# Fitting a minibinder to a thiamine pyrophosphate enzyme domain

How can a small protein cover a surface that mixes greasy side chains, exposed backbone and charges of both signs? Burying nonpolar atoms is generally favorable, but polar groups stripped of water need new partners. This is the problem posed by our target, a bacterial thiamine pyrophosphate enzyme N-terminal TPP-binding domain-containing protein.

Target sequence: MTTQTRHWSHDVFAEMKARDIQTVATIPDGGLTQLLNMVVADKDMRLVTLSTEEEGVGVATGQWLGGKRAMIAMQSSGVGNCINALGIPVTMRAPCLMLVTMRGQWGEFNPWQVPMGMATRTVLEAVGVRCFPVEHAAEIGETFAAAADIAFHGRLSAAVLVSQRVIGAKGFGQK

The starting binder, with 64 residues and three helices: MVVELSDKNLEEYLAAVKKEFLKKFPDPDDIAKSGEKAEEALRFIKKALNLAYKVQAKKELAES

Backbone model:
């Protein structure tokens, strides 16, 4: 193993491979770019680009009904588009794993992002989603692994909430 | 009416939903082809869930 620091997406991708998570449903966000590129490049995985984030609940639930594992990757504003649909996997006791890049916290430029960003955890918990906030890049891999195991072994809805401090403000493309 | 799902009732419920889902989507990878297919699957799961719930509620009334 190299000792050089690497982007947290490598840790998440490794945990996805270990758990045979083959499908990522997403509306792309800059904070997800490296992870999504790795998914697209892998011959055994697929990326589903959504029109609205609630469709990702259909992918996650439908894949599980078919004996496969999927997850949703989105920014926090997309959580608002999922809330009604999330009642489905919660009621069914079906796995629903989400990776959420948080906005409306650190250096936010779009004022309409702030209300949902501030409410994301509260709203998810209100509909029965187990939230796993993470503030440090070094912890994202293990947090994702724990959330994934709770989702797929527990048949629960789980969301990893990646702090905007980890994702970084826009402006340099490298972050 | 509020129906609380026991572990037994939940598994019967899911079996019904899964059966109807796989009739409509015999290759589940089809729902991962586009957002449009994903939305179609979501609508179908909602309908199947509602139907399975109604069937279970009728069974419980008949057994009481």
């Amino acid at each position: 193993m190299t000792t050089q620091t690497r982007h947290w997406s490598h840790d998440v991708f490794a945990e996805m491979k270990a758990r045979d998570i083959q499908t990522v449903a997403t509306i792309p966000d800059g904070g997800l770019t490296q992870l999504l590129n790795m998914v697209v490049a892998d011959k055994d995985m697929r990326l589903v680009t959504l029109s609205t984030e609630e469709e990702g609940v259909g992918v996650a639930t439908g894949q599980w009904l078919g004996g496969k594992r999927a997850m949703i990757a989105m920014q926090s504003s997309g959580v608002g588009n999922c809330i009604n649909a999330l009642g489905i996997p919660v009621t069914m006791r079906a796995p629903c794993l989400m990776l959420v890049t948080m906005r409306g916290q650190w250096g936010e430029f779009n004022p309409w992002q702030v209300p949902m960003g501030m409410a994301t955890r509260t709203v998810l918990e209100a509909v029965g989603v187990r939230c796993f906030p993470v503030e440090h890049a070094a912890e994202i891999g293990e947090t994702f692994a724990a959330a994934a195991d709770i989702a797929f072994h527990g048949r629960l809805s789980a969301a990893v909430l990646v702090s905007q401090r980890v994702i970084g403000a826009k402006g340099f493309g490298q972050k | 009416m509020v129906v609380e799902l026991s572990d037994k009732n939940l598994e019967e419920y899911l079996a019904a939903v899964k059966k109807e889902f796989l009739k409509k989507f015999p290759d589940p990878d089809d729902i991962a082809k586009s957002g449009e297919k994903a939305e179609e699957a979501l609508r179908f799961i909602k309908k199947a869930l509602n139907l399975a719930y109604k069937v279970q509620a009728k069974k419980e009334l008949a057994e009481s």

All structures and outcomes here are a prediction model's presumably reasonable guesses, not measurements. Each mutant is made from, and compared with, the running best, initially the starting binder. Mutations are always in the binder.

## V17L/S34A

What happens if helix 1 gains a leucine while a loop serine loses its hydroxyl?

Prediction: The mutant scores far below the start. Binder V17 had grazed target L65 and M92, and S34 target V48 and T49. The model can no longer place the binder reliably, and neither mutation can be singled out.

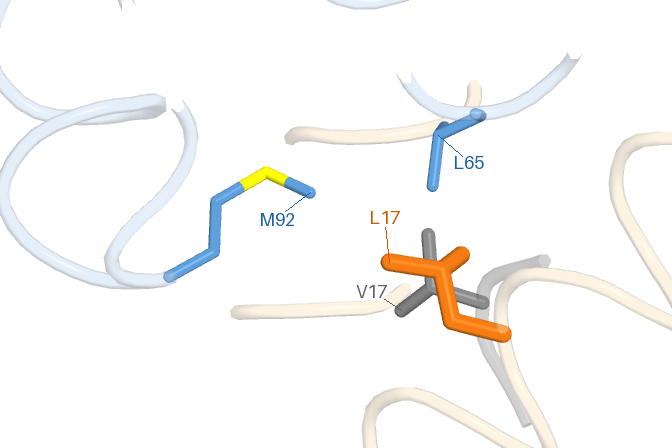
V17L beside target L65 and M92, with the old side chain gray, the new one orange and target residues blue. Only one of the repeated predictions is pictured each time, with dashes for its possible hydrogen bonds; some don't hold up in repeat predictions, and the text doesn't count them.

## S34V/K46Y

How does valine in the loop fare alongside tyrosine in helix 3?

Prediction: The calculation disfavors the pair. Binder K46 had rested against target I88, presumably through its hydrocarbon stem. The mutant's placement is uncertain, so contacts cannot explain the loss.

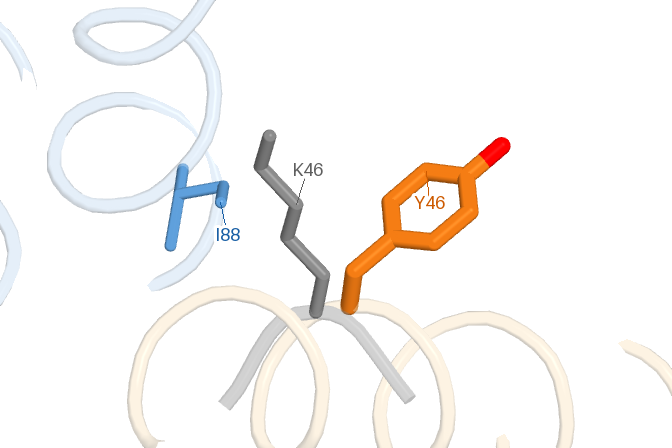
K46Y beside target I88.

## F21I/S34D

What about trading a helix 1 ring for a branched chain and making the loop acidic?

Prediction: Binding is far less likely, by the model. Binder F21 had covered target G62 and L65, and no dependable arrangement remains. Glycine leaves backbone exposed, which may suit a flat ring, although the aspartate could also be responsible.

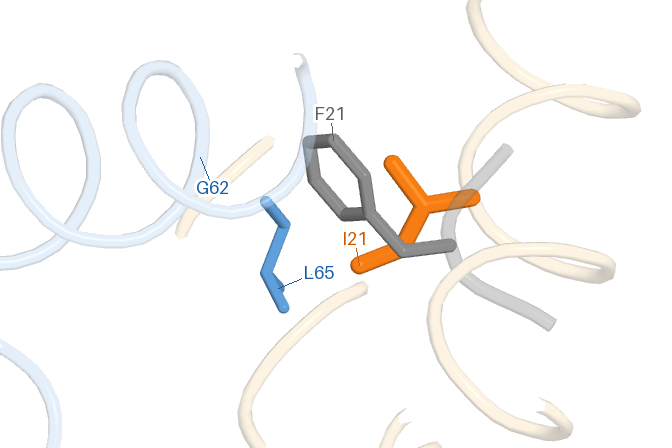
F21I beside target G62 and L65.

## D7F

Does an aromatic ring suit the beginning of helix 1?

Prediction: D7F scores below the start. The aspartate had lightly touched target R93, whereas phenylalanine finds no lasting partner. Losing a negative charge near arginine is a plausible cost.

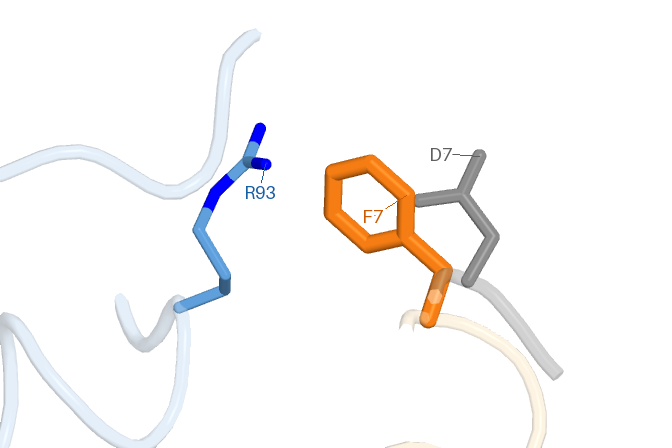
D7F beside target R93.

## S34Q

What if the loop residue stays polar but grows longer?

Prediction: S34Q is disfavored. Serine had only brushed target V48 and T49, yet with glutamine the binding geometry becomes uncertain. Serine may matter for the loop's own shape.

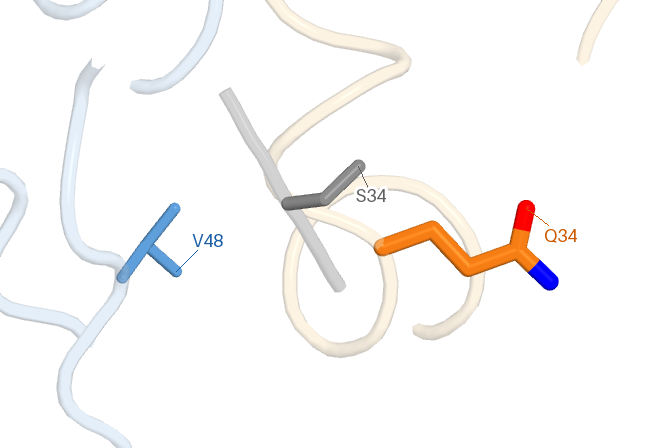
S34Q beside target V48.

## L5P/A38R

How do proline in the opening loop and arginine in helix 3 fare together?

Prediction: They score far below the start, with no trustworthy placement. Binder L5 had skimmed target T91, while A38 sat against target E55. Arginine could in principle pair with that glutamate, but its bulk, or proline's rigidity, may interfere.

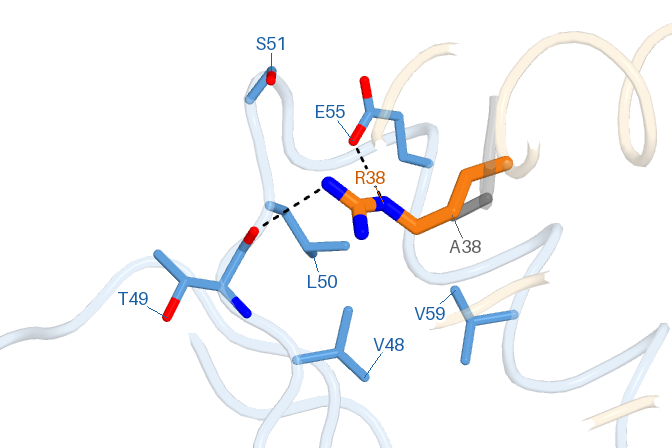
A38R among target V48, T49, L50, S51, E55 and V59.

## L42N

What follows when a helix 3 leucine becomes a polar residue of similar size?

Prediction: The calculation strongly disfavors L42N. Leucine had nestled among target E54, V57, G58 and A85, and asparagine yields no convincing complex. Burying an amide there probably costs more than it returns.

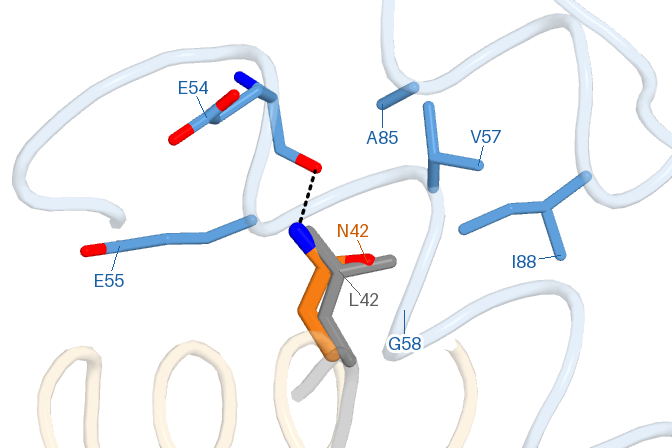
L42N among target E54, E55, V57, G58, A85 and I88.

## L42F

And if that position stays nonpolar but grows?

Prediction: L42F scores below the start. The ring keeps target E54, G58 and A85 but exchanges V57 for I88, while binder A38 loses target E55. The extra volume may shift helix 3.

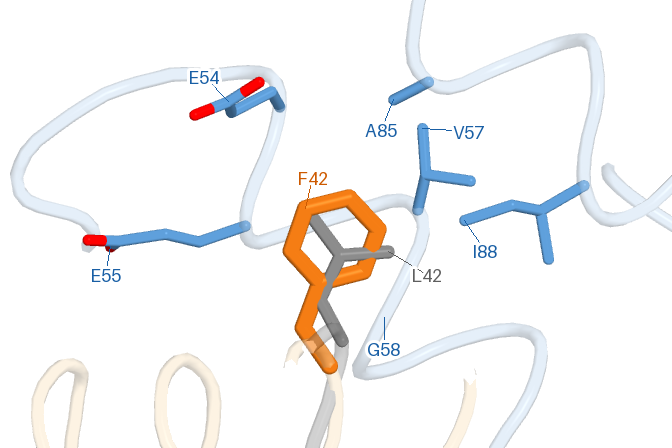
L42F among target E54, E55, V57, G58, A85 and I88.

## L10E/D29S

What comes of adding a negative charge to helix 1 and removing one from helix 2?

Prediction: This mutant is far less likely to bind, by the model, and its position is unresolved. Binder L10 had leaned on target M92 and R93, and D29 had formed salt bridges with target R46 and K68. Either loss could matter.

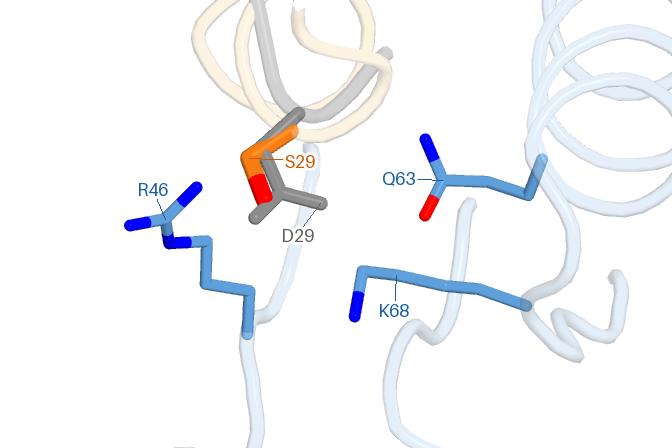
D29S near target R46, Q63 and K68.

## K18R/E39A

What about arginine for lysine in helix 1, with alanine for glutamate in helix 3?

Prediction: The pair scores above the start and becomes the running best. Binder R18 keeps lysine's contact with target L65 and adds a hydrogen bond to its backbone. A39 still meets target E55, presumably without glutamate's charge repulsion. Either mutation, or both, may contribute.

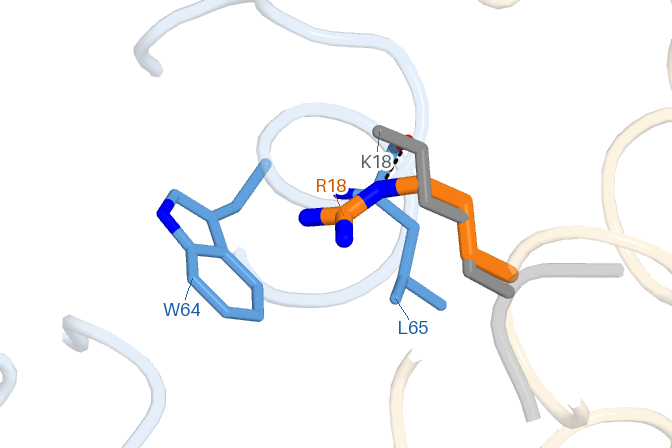
K18R beside target W64 and L65.

## D29A

How does alanine compare with aspartate in helix 2?

Prediction: D29A is disfavored relative to the running best. A salt bridge to target K68 gives way to a hydrogen bond from the binder's backbone to target R46. Binder L10 also loses target M92, and P28 target K68. The negative charge appears useful here.

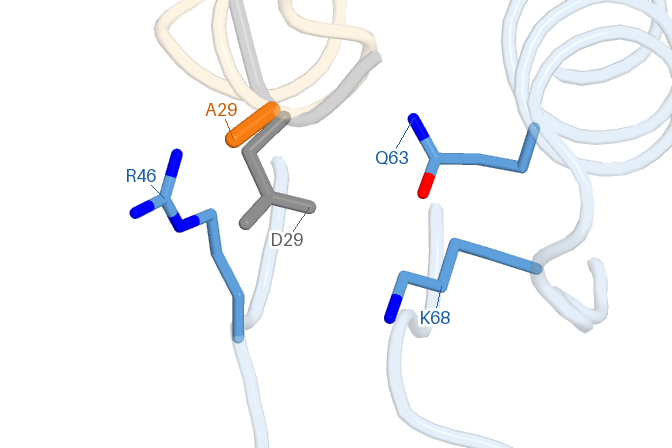
D29A near target R46, Q63 and K68.

## Y13M

What if a helix 1 tyrosine becomes a flexible methionine?

Prediction: Y13M scores far above the running best and is carried forward. Tyrosine had no consistent target contact, and methionine only brushes target T91 and M92. Elsewhere, binder R18 gains target W64 and L49 gains target T91, while L10 and L14 lose target M92 and I31 loses target Q63. The helices may settle differently, but these contacts do not readily explain so large a gain.

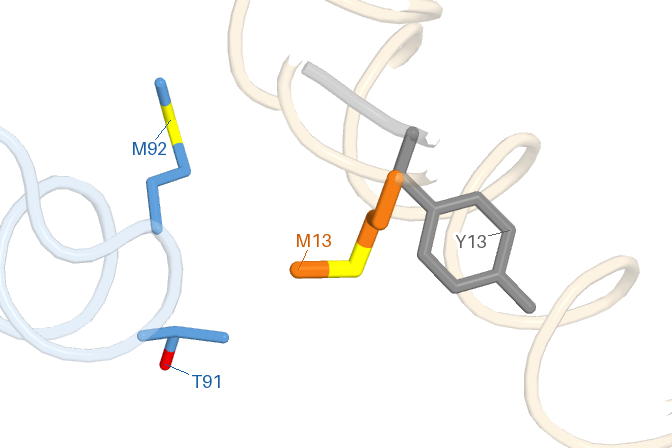
Y13M beside target T91 and M92.

## L14V

What does shortening the neighboring leucine do?

Prediction: The calculation favors L14V, which joins the running best. Leucine had lain against target W64, and valine meets both W64 and M92. Binder V17 now presses on target L65 and M92, and D29 regains its salt bridge to target R46, although R18 loses target W64. A shorter side chain may let helix 1 sit closer.

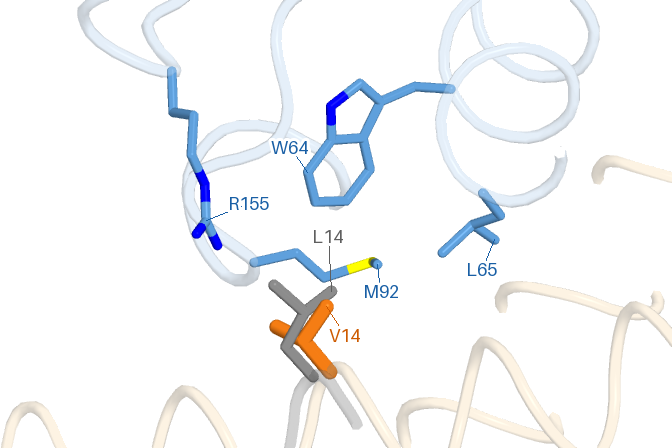
L14V among target W64, L65, M92 and R155.

## A32L

How does a larger nonpolar residue fare in helix 2?

Prediction: A32L scores about level with the running best and is not kept. Leucine firms up alanine's faint contacts with target T23, R46, V48, V59 and Q63. However, binder D29 loses packing against target R46 and K68, and I31 against target V59, so the changes may cancel.

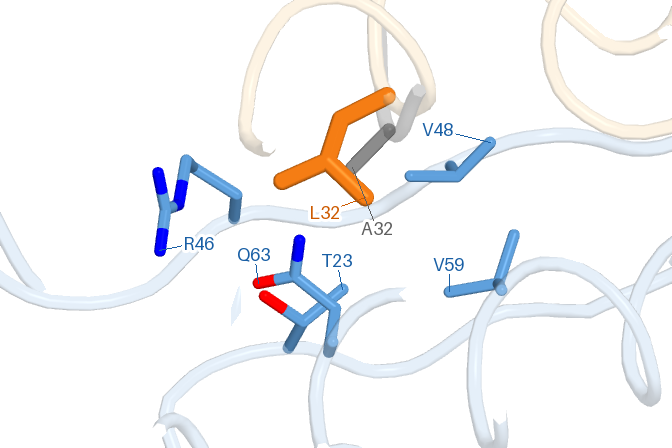
A32L among target T23, R46, V48, V59 and Q63.

## L42V

What does shortening a leucine do in helix 3?

Prediction: Binding becomes less likely, by the model. Leucine had reached target E54, G58 and A85, whereas valine rests only on E55. Taken with asparagine and phenylalanine, this suggests that both shape and nonpolar character matter.

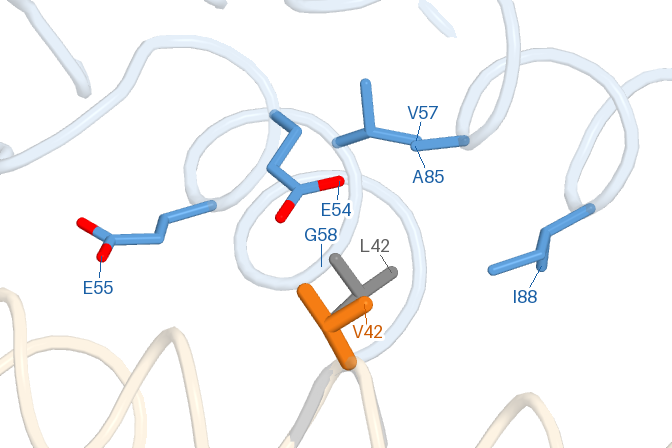
L42V among target E54, E55, V57, G58, A85 and I88.

## F21K/L22R

Do adjacent positive charges suit the end of helix 1?

Prediction: The pair is heavily disfavored, and the model settles on no clear complex. Binder F21 had covered target G62 and L65, with L22 just reaching target L65 and G66. That uncharged patch probably offers charges little compensation for lost water, though the mutations' effects cannot be separated.

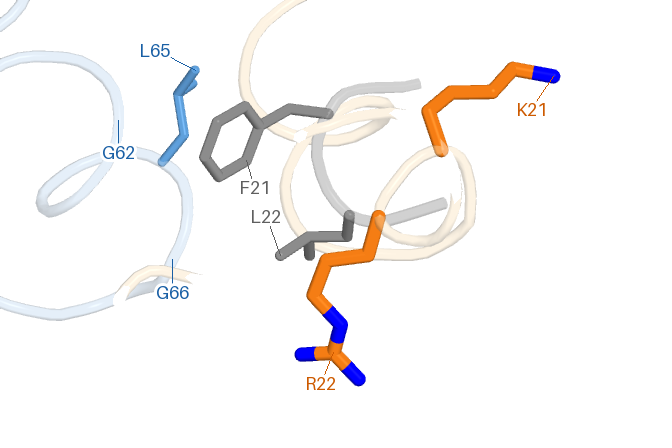
F21K/L22R laid onto the earlier design's pose, near target G62, L65 and G66.

## A38Y

What happens when a helix 3 alanine becomes tyrosine?

Prediction: A38Y scores far below the running best. Alanine's contact with target E55 is replaced by ring contacts with V48 and V59, and binder L42 loses target A85. Bulk may push the helix out of place, which would also fit the mutant containing A38R.

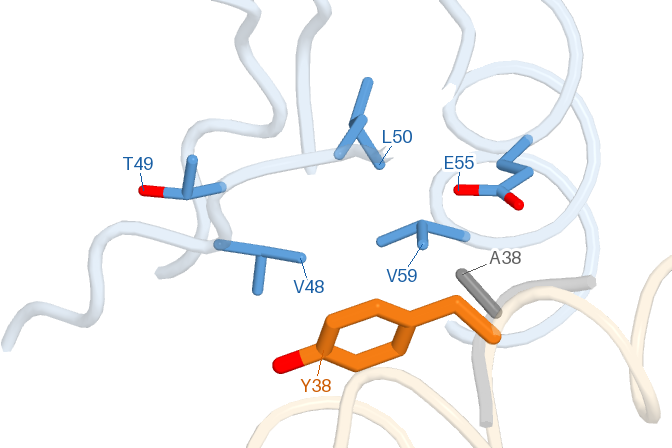
A38Y among target V48, T49, L50, E55 and V59.

## S34L

How does leucine compare with the loop serine?

Prediction: S34L is far less likely to bind, by the model. Serine had grazed target V48, and leucine holds no stable contact. So small a contact change explains little, but every mutant replacing this serine scores lower, suggesting that the loop suits a small, neutral, polar residue.

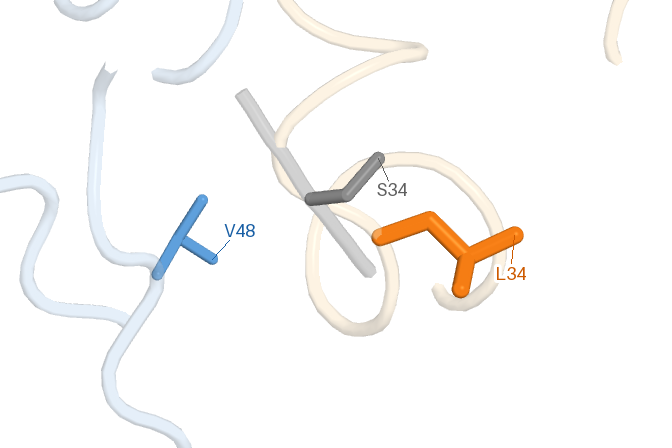
S34L beside target V48.

## What this target wants from a binder

The overall best design carries Y13M/L14V/K18R/E39A and scores far above the start, with a confidently predicted interface.

Its sequence: MVVELSDKNLEEMVAAVRKEFLKKFPDPDDIAKSGEKAAEALRFIKKALNLAYKVQAKKELAES

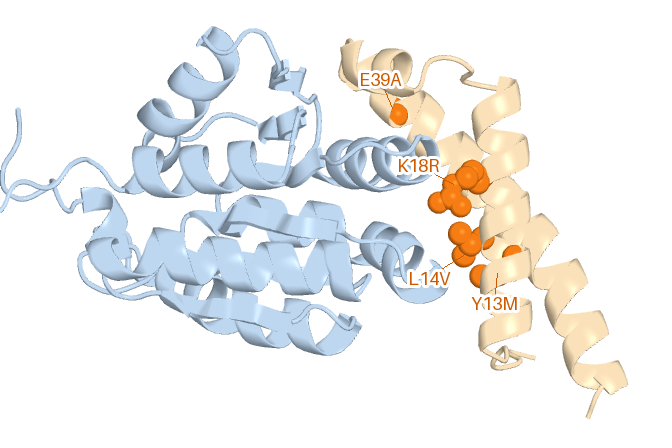
The whole final complex, with the target pale blue, the binder pale orange and side chains that differ from the start as orange spheres.

The predictions favor a nonpolar center. In helix 1, V14, V17 and F21 cover target W64, M92, L65 and G62, with methionine preferred to tyrosine at position 13. Helix 2 sets I31 against target V59 and G62. In helix 3, L42 fits over target G58 and A85, while I45 and L49 extend the cover to target T61, L65, I88, T91 and M92.

Around that center, the modelled interface matches polar groups. Binder D7 pairs with target R93, E11 with target R155, and D29 with target R46 and K68. Binder R18 hydrogen bonds to the backbone of target L65, and the backbone of binder P28 to target Q63. Facing target E55, the favored design has small, uncharged alanines at positions 38 and 39.

The predictions argue against removing the acids at binder positions 7 and 29, replacing S34, adding bulk at 38, or making L42 larger, smaller or polar. Extra contact at one position is not enough when neighbors lose theirs.